User: The target is the CRISPR system Cms protein Csm2.

Target sequence: MNQHNRPQNRPQSETPPAEEVQRAIRDGGKALVDLAERVGRQVKNEGLTTNQIRNIYGIVKQMEMRMKAPQQSDTGWNWYHELMMLKPKMAYAAARASGRGAETLAKVLSVAIDEVGSDRGKFPRFVDLFEAILAYHKAAGGK

Starting minibinder: MSEESREFERDSREFLREAGLTAEEAEEKLAAFLRGEVSAEEEDRFYDLLGKSEDGLRFMRRAHRRFLAARRAQ

The predicted pose of the binder on its target:
């Protein structure tokens, strides 16, 4: 089974413009949902499976739960550090994954992480985007 | 009702007919999936139906935006 390499007709492994990802985090709603559909379809077509990112998603959900808990002392938990550490963890997962789907996801979510930055109030938007991407991945037929 | 509401119902009619659901039932079902309240098997079947056609995808986009708007209230 041979693949053709045509310079102008093969889509490069493109990620959305950083501005679009940033707007999805800032604005939510339509901006977030439209981005998630496009990325979800793209990563499904690029071979992403949920197994490839299961551990990353688990960490994100644990962070979400911990942020909702009342009055956990800041002793020992630097949420910002843990958020920043998602980037190398995603890069490692992408390096092990077959296909380009995990790499595309990591690139999009890294921009989203930077838009959250130290603003804890934006973290729920990052969770929303991640979950929405996975929902559209599944709607596109992803496993 | 508004013209946008009538367009949404028309745009989703094929999906809703194939699903055997009213718009209200389908929207609640999607919300339940997004809250993690449905079995993996039911979830897979519903998402397969949503992604089968542009009707299903238009329904999903609108219902998802409504879900996020409601969630943002907290």
């Amino acid at each position: 089974m041979n693949q053709h390499n045509r310079p102008q007709n093969r889509p490069q492994s493109e990620t959305p413009p950083a501005e679009e990802v940033q707007r999805a985090i800032r604005d939510g709603g339509k901006a977030l949902v439209d981005l998630a559909e496009r990325v979800g379809r793209q990563v499904k077509n690029e071979g992403l499976t949920t197994n490839q990112i299961r551990n990353i998603y688990g960490i994100v959900k644990q962070m979400e739960m911990r942020m909702k808990a009342p009055q956990q002392s800041d002793t020992g938990w630097n949420w910002y550090h843990e958020l920043m550490m998602l980037k190398p963890k995603m890069a490692y997962a992408a390096a092990r994954a077959s296909g380009r789907g995990a790499e595309t996801l990591a690139k999009v979510l890294s921009v989203a992480i930077d838009e959250v930055g130290s603003d804890r109030g934006k973290f729920p938007r990052f969770v929303d985007l991640f979950e929405a991407i996975l929902a559209y991945h599944k709607a596109a037929g992803g496993k | 009702m508004s013209e946008e509401s009538r367009e949404f119902e028309r745009d989703s009619r094929e999906f809703l007919r194939e699903a055997g659901l009213t718009a209200e039932e389908a929207e609640e079902k999607l919300a339940a999936f997004l809250r993690g309240e449905v079995s993996a098997e039911e979830e897979d079947r519903f998402y397969d139906l949503l992604g089968k056609s542009e009707d299903g995808l238009r329904f999903m986009r609108r219902a998802h935006r409504r879900f996020l708007a409601a969630r943002r209230a907290q």

All structures and binding effects discussed here are computed predictions, not experimental findings.

What is your best estimate of whether the binder swaps E9R, S12T and R65E together strengthen, weaken or preserve binding?

Expert: They preserve it, by this estimate. Binder positions 9 and 12 have no steady target contact before or after. Glu65, on helix 4, still rests against target Lys30 and Val33, removing a like-charge pairing with Lys30 but losing touch with Gly29. Those effects may cancel, and the starting design stays.

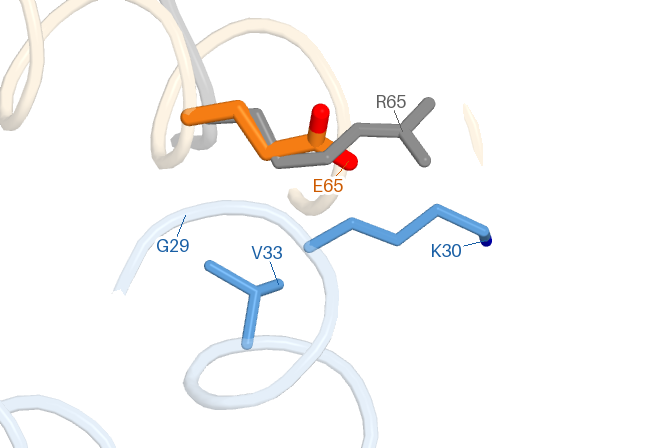
R65E beside target Gly29, Lys30 and Val33, with the old side chain gray, the new one orange and target residues blue. Throughout, dashed lines are the polar contacts of just the one model drawn; some don't hold up in repeat predictions, and the text doesn't count them.

User: In which direction does Y47L push binding?

Expert: Sharply downward, in the prediction. Tyr47, on binder helix 3, lies against target Ala135, Lys138 and Ala139, while the leucine variant cannot be placed reliably. The smaller side chain probably cannot cover that patch as the ring does.

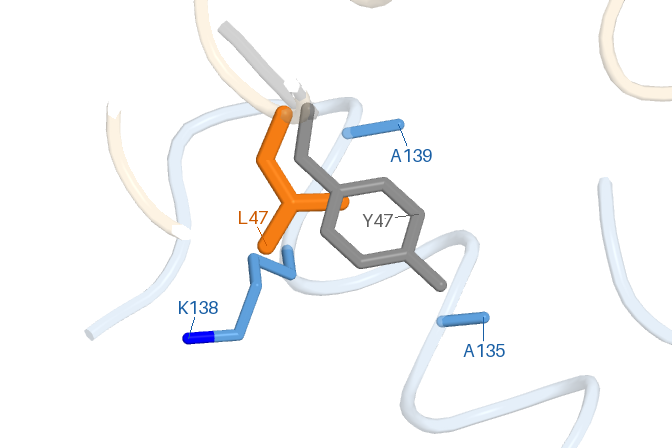
Y47L laid onto the earlier pose, with target Ala135, Lys138 and Ala139.

User: Is the D48V variant a poorer binder than the best design so far?

Expert: Yes, it is predicted to be far poorer, with no dependable binding position. Asp48, on binder helix 3, only grazes target Lys138, so direct contacts explain little. Losing a negative charge near that lysine may matter.

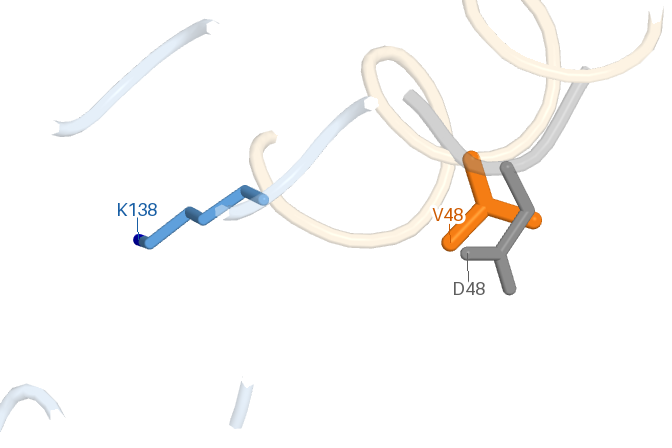
D48V with target Lys138.

User: Rank S12T, A23D and R65E together against the best design so far: which binds more strongly?

Expert: The best design so far, by a wide predicted margin. The variant finds no clear fit. S12T and R65E were tolerated alongside E9R, so suspicion falls on A23D in binder helix 2, although Ala23 has no steady target contact to explain the loss.

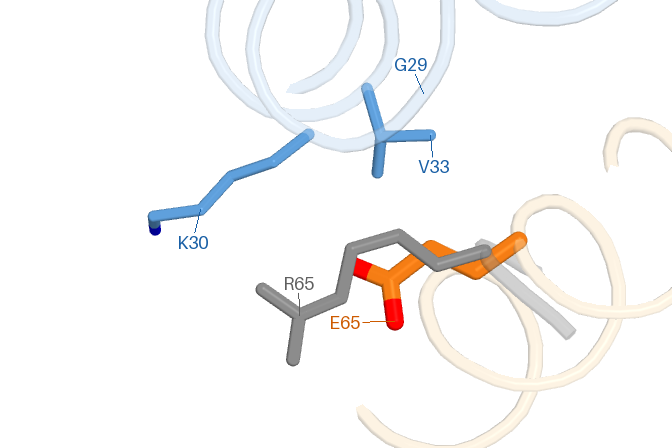
R65E with target Gly29, Lys30 and Val33.

User: Would you estimate that L57H, M60I and R65Q together strengthen, weaken or preserve binding?

Expert: They weaken it greatly, by this estimate. On binder helix 4, Leu57 brushes target Glu37 and Arg41, Met60 nestles against target Ala135, Tyr136 and Ala139, and Arg65 meets target Gly29, Lys30 and Val33. With all three changed, no convincing complex emerges, and this round cannot separate their effects.

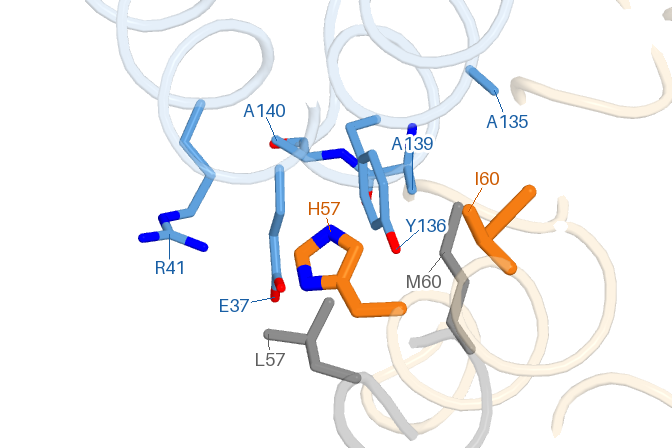
M60I and L57H with target Glu37, Arg41, Ala135, Tyr136, Ala139 and Ala140.

User: Which way does L34K push binding?

Expert: Nowhere; predicted binding stays about level. Leu34, on binder helix 2, hardly reaches target Ala135. Lysine forms a salt bridge with target Glu131, but binder Arg71 loses its own bridge to that residue, and binder Arg65 leaves target Gly29. It looks like an even trade, and the swap is not kept.

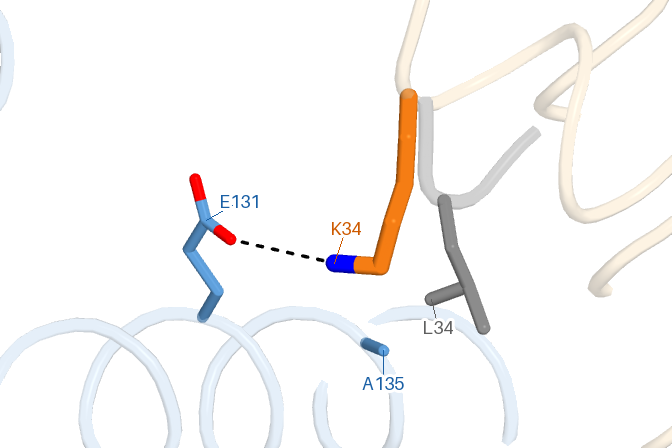
L34K with target Glu131 and Ala135.

User: Is the variant with F8M and A40P a poorer binder than the best design so far?

Expert: No, it is predicted to be a better one, and both swaps carry forward. Neither position touches the target steadily before or after, so contacts do not explain the gain. Met8 might adjust the packing of binder helix 1, or Pro40 might steady the start of helix 3, but neither is tested alone.

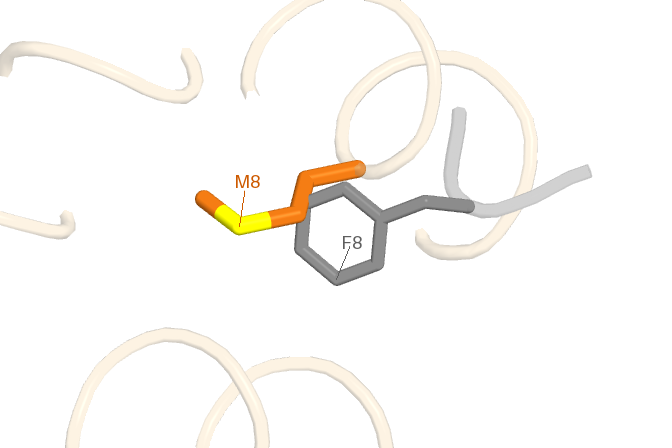
F8M, with no target residue close enough to be drawn.

User: How does M60I alone rank against the best design so far?

Expert: The best design so far is predicted to bind far more strongly. Binder Met60 fits against target Ala135, Tyr136 and Ala139, and isoleucine leaves the binder without a reliable placement. Both are hydrophobic, so shape probably matters: methionine is long and flexible, while isoleucine branches near the backbone.

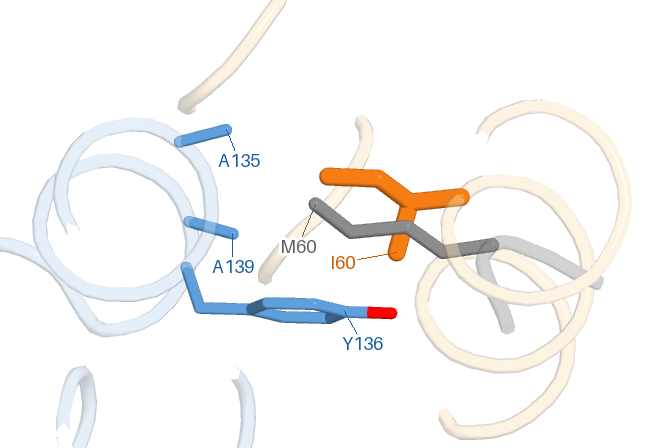
M60I with target Ala135, Tyr136 and Ala139.

User: By your estimate, does L68Y strengthen, weaken or preserve binding?

Expert: It weakens it severely, by this estimate. Leu68, on binder helix 4, sits against target Asp128, whereas the variant has no settled fit. The bulky ring may simply lack room there.

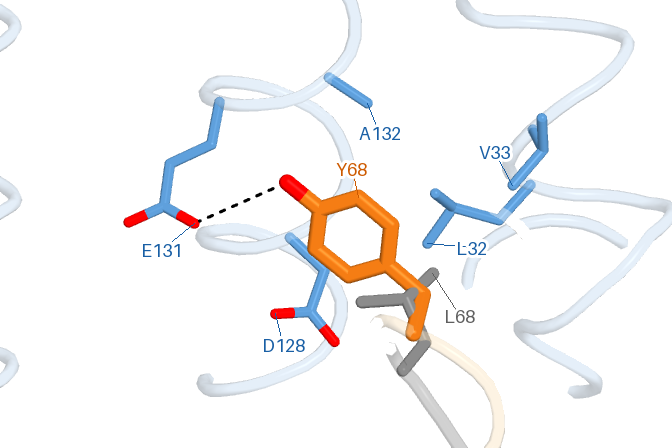
L68Y with target Leu32, Val33, Asp128, Glu131 and Ala132.

User: In which direction do Y47F and R71I together push binding?

Expert: Steeply downward, as modelled, leaving no trustworthy arrangement. Binder Tyr47 loses its hydroxyl beside target Ala135, Lys138 and Ala139, and binder Arg71 loses the charge that pairs with target Asp128. Either loss of polar chemistry, or both, could be responsible.

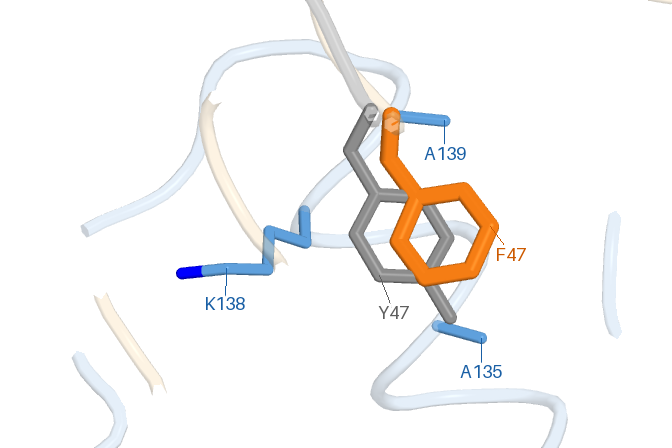
Y47F laid onto the earlier pose, with target Ala135, Lys138 and Ala139.

User: Does R65Y make a poorer binder than the best design so far?

Expert: No, a better one in the prediction, so it is kept. Binder Tyr65 loses contact with target Gly29 but stays against Lys30 and Val33, plausibly offering them a broad surface with no positive charge.

Elsewhere, binder Phe33 on helix 2 now meets target Leu134, Ala135 and Lys138. Binder Glu43, Tyr47 and Arg61 give up packing against target Lys138, Ala135 and Val33, respectively, so the gain may not be purely local.

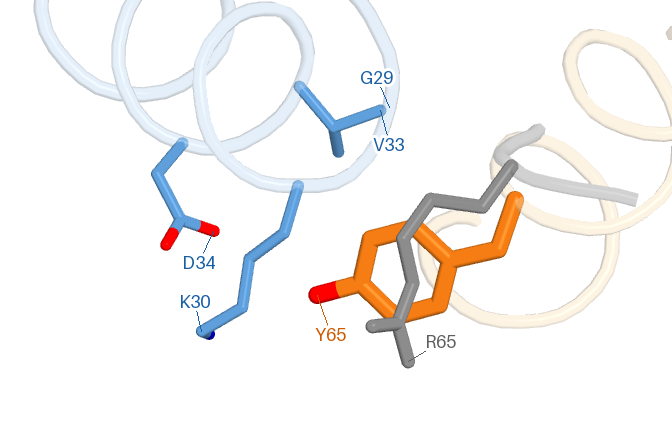
R65Y with target Gly29, Lys30, Val33 and Asp34.

User: Rank E41Q with D48E against the best design so far: which binds more strongly?

Expert: The best design so far, as computed. Neither of these helix 3 positions holds a steady target contact in either design. Binder Phe33 leaves its patch, while binder Glu43 bridges to target Lys138 and binder Tyr47 regains target Ala135. The effect seems indirect.

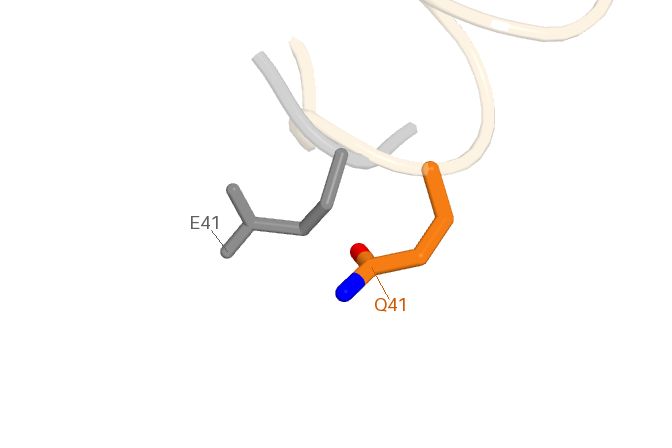
E41Q, with the old binder laid onto the new pose and no target residue close enough to be drawn.

User: What is your estimate for Y65E: stronger, weaker or unchanged binding?

Expert: Weaker, by this estimate. Binder Glu65 still touches target Lys30 and Val33, but brings a negative charge near target Asp34. Binder Phe33 disengages too, as Glu43, Tyr47 and Arg61 resume their earlier packing. Repulsion and loss of the ring may both contribute in this setting.

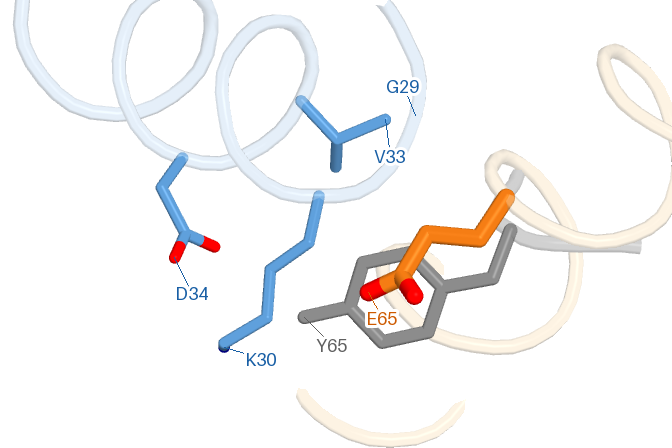
Y65E with target Gly29, Lys30, Val33 and Asp34.

User: Where do H64L and L68K together push binding?

Expert: Downward, in the prediction. Binder position 64 keeps target Val33 but exchanges Ala132 for Tyr136. Binder Leu68 touched target Gly29 and Asp128; the lysine makes a backbone hydrogen bond with Gly29, lies along Leu32, Val33 and Asp128, and forms salt bridges with Asp128 and Glu131.

The binder also shifts and its Phe33 loses contact. The added interactions apparently do not repay the altered fit.

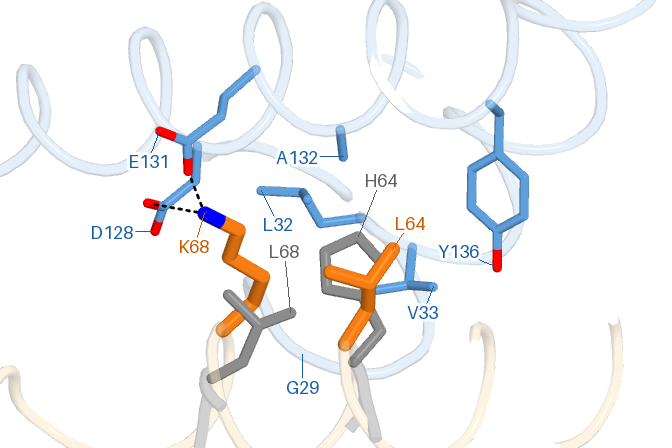
L68K and H64L with target Gly29, Leu32, Val33, Asp128, Glu131, Ala132 and Tyr136.

User: Is the variant with F33A and R61Y a poorer binder than the best design so far?

Expert: Yes, far poorer as modelled, with no clear docking position. Binder position 33 loses the ring that covers target Leu134, Ala135 and Lys138, and tyrosine cannot reproduce binder Arg61's salt bridge with target Glu37. The blame cannot be divided between them.

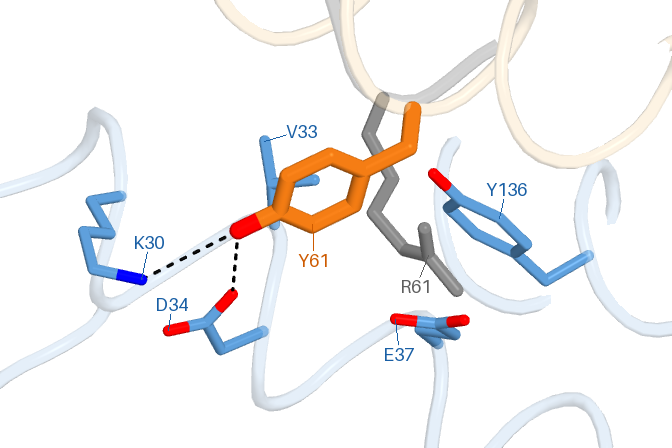
R61Y with target Lys30, Val33, Asp34, Glu37 and Tyr136.

User: Which binds more strongly, the L57I variant or the best design so far?

Expert: The best design so far, by a large predicted margin. Binder Leu57 skims target Glu37, and isoleucine only skims Glu37 and Ala139. Binder Phe33 loses its contacts, while binder Glu43 gains a salt bridge to target Lys138, Tyr47 regains target Ala135, and Tyr65 hydrogen-bonds to target Lys30. These exchanges do not readily explain so large a drop.

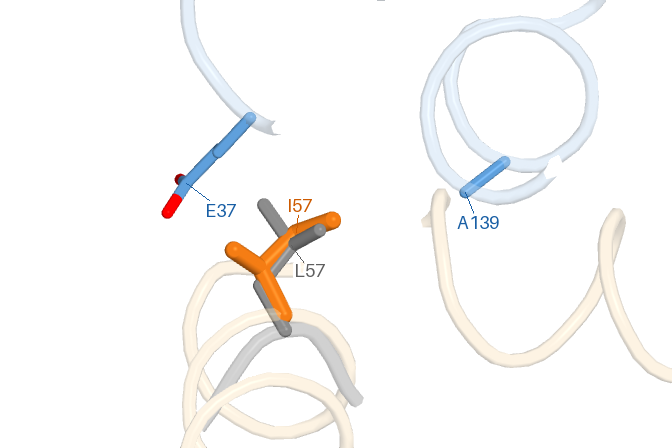
L57I with target Glu37 and Ala139.

User: Do you estimate that M60I with F67Q strengthens, weakens or preserves binding?

Expert: It weakens it greatly, by this estimate, and no reliable complex appears. Binder Phe67 has no steady target contact, whereas Met60 covers target Ala135, Tyr136 and Ala139. M60I was very damaging alone, so it is the likelier cause, though F67Q may contribute.

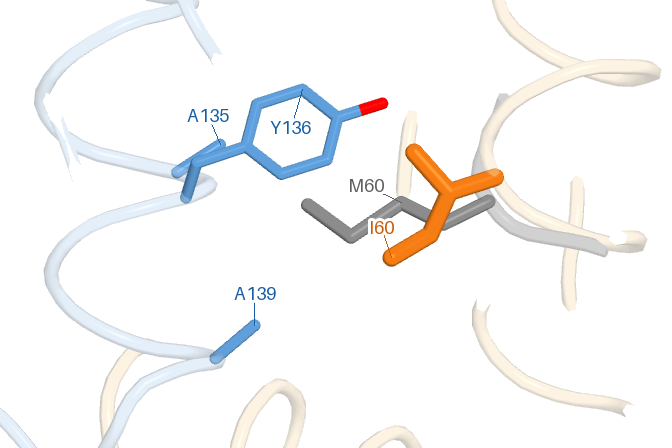
M60I laid onto the earlier pose, with target Ala135, Tyr136 and Ala139.

User: In which direction do F33M, L57I and Y65E together push binding?

Expert: Upward, in the prediction, and all three carry forward. Binder Met33 drops the target contacts Phe33 made, Ile57 now rests against target Glu37, and Glu65 touches target Lys30 and Val33 despite nearby Asp34. Binder Arg61 gains packing against target Val33 and Tyr136, and binder Tyr47 regains target Ala135, while binder Pro40 loses a backbone hydrogen bond it had acquired with target Lys138.

L57I and Y65E each hurt alone, so their effects depend on context. Replacing Phe33 may let the binder settle in a way that suits them, but F33M is never tested separately.

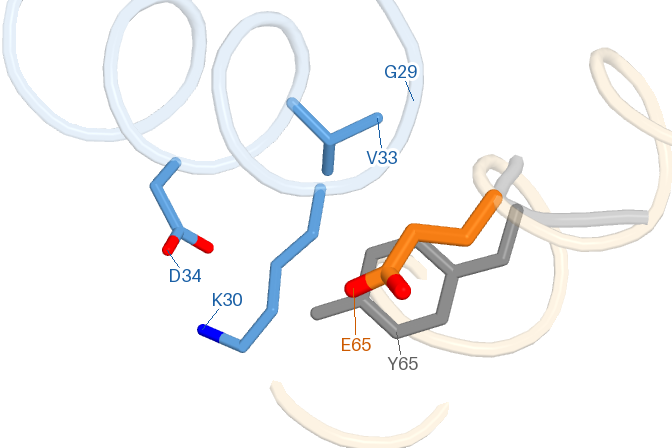
Y65E with target Gly29, Lys30, Val33 and Asp34.

User: Which design is best overall, and what does this target want from a binder?

Expert: The design from that round is best, with a confidently modelled interface and far better predicted binding than the start. Its net swaps are F8M, F33M, A40P, L57I and R65E.

Final sequence: MSEESREMERDSREFLREAGLTAEEAEEKLAAMLRGEVSPEEEDRFYDLLGKSEDGIRFMRRAHERFLAARRAQ

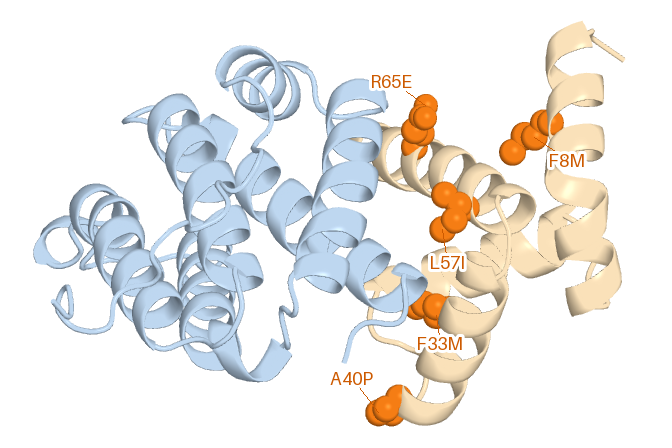
The whole final complex, with the target pale blue, the binder pale orange and side chains that differ from the start as orange spheres.

The predictions favor an interface carried by binder helices 3 and 4. The clearest preferences are aromatic Tyr47 and flexible, unbranched Met60, which together cover target Ala135, Tyr136, Lys138 and Ala139. Nearby, binder His64 lies against target Val33 and Ala132 and hydrogen-bonds to Tyr136.

Around that core, the favored design has complementary charges: binder Asp44 for target Lys138, binder Arg61 for target Asp34 and Glu37, and binder Arg71 for target Asp128, though no swap isolates these or His64. Binder position 65 covers target Lys30 and Val33, with tyrosine favored as a single swap and glutamate in combination with Met33 and Ile57.

The predictions argue against leucine at binder position 47, valine at 48, isoleucine at 60 and tyrosine at 68, and against adding salt bridges at the expense of the existing fit. They favor preserving the core and judging positions 33, 57 and 65 together.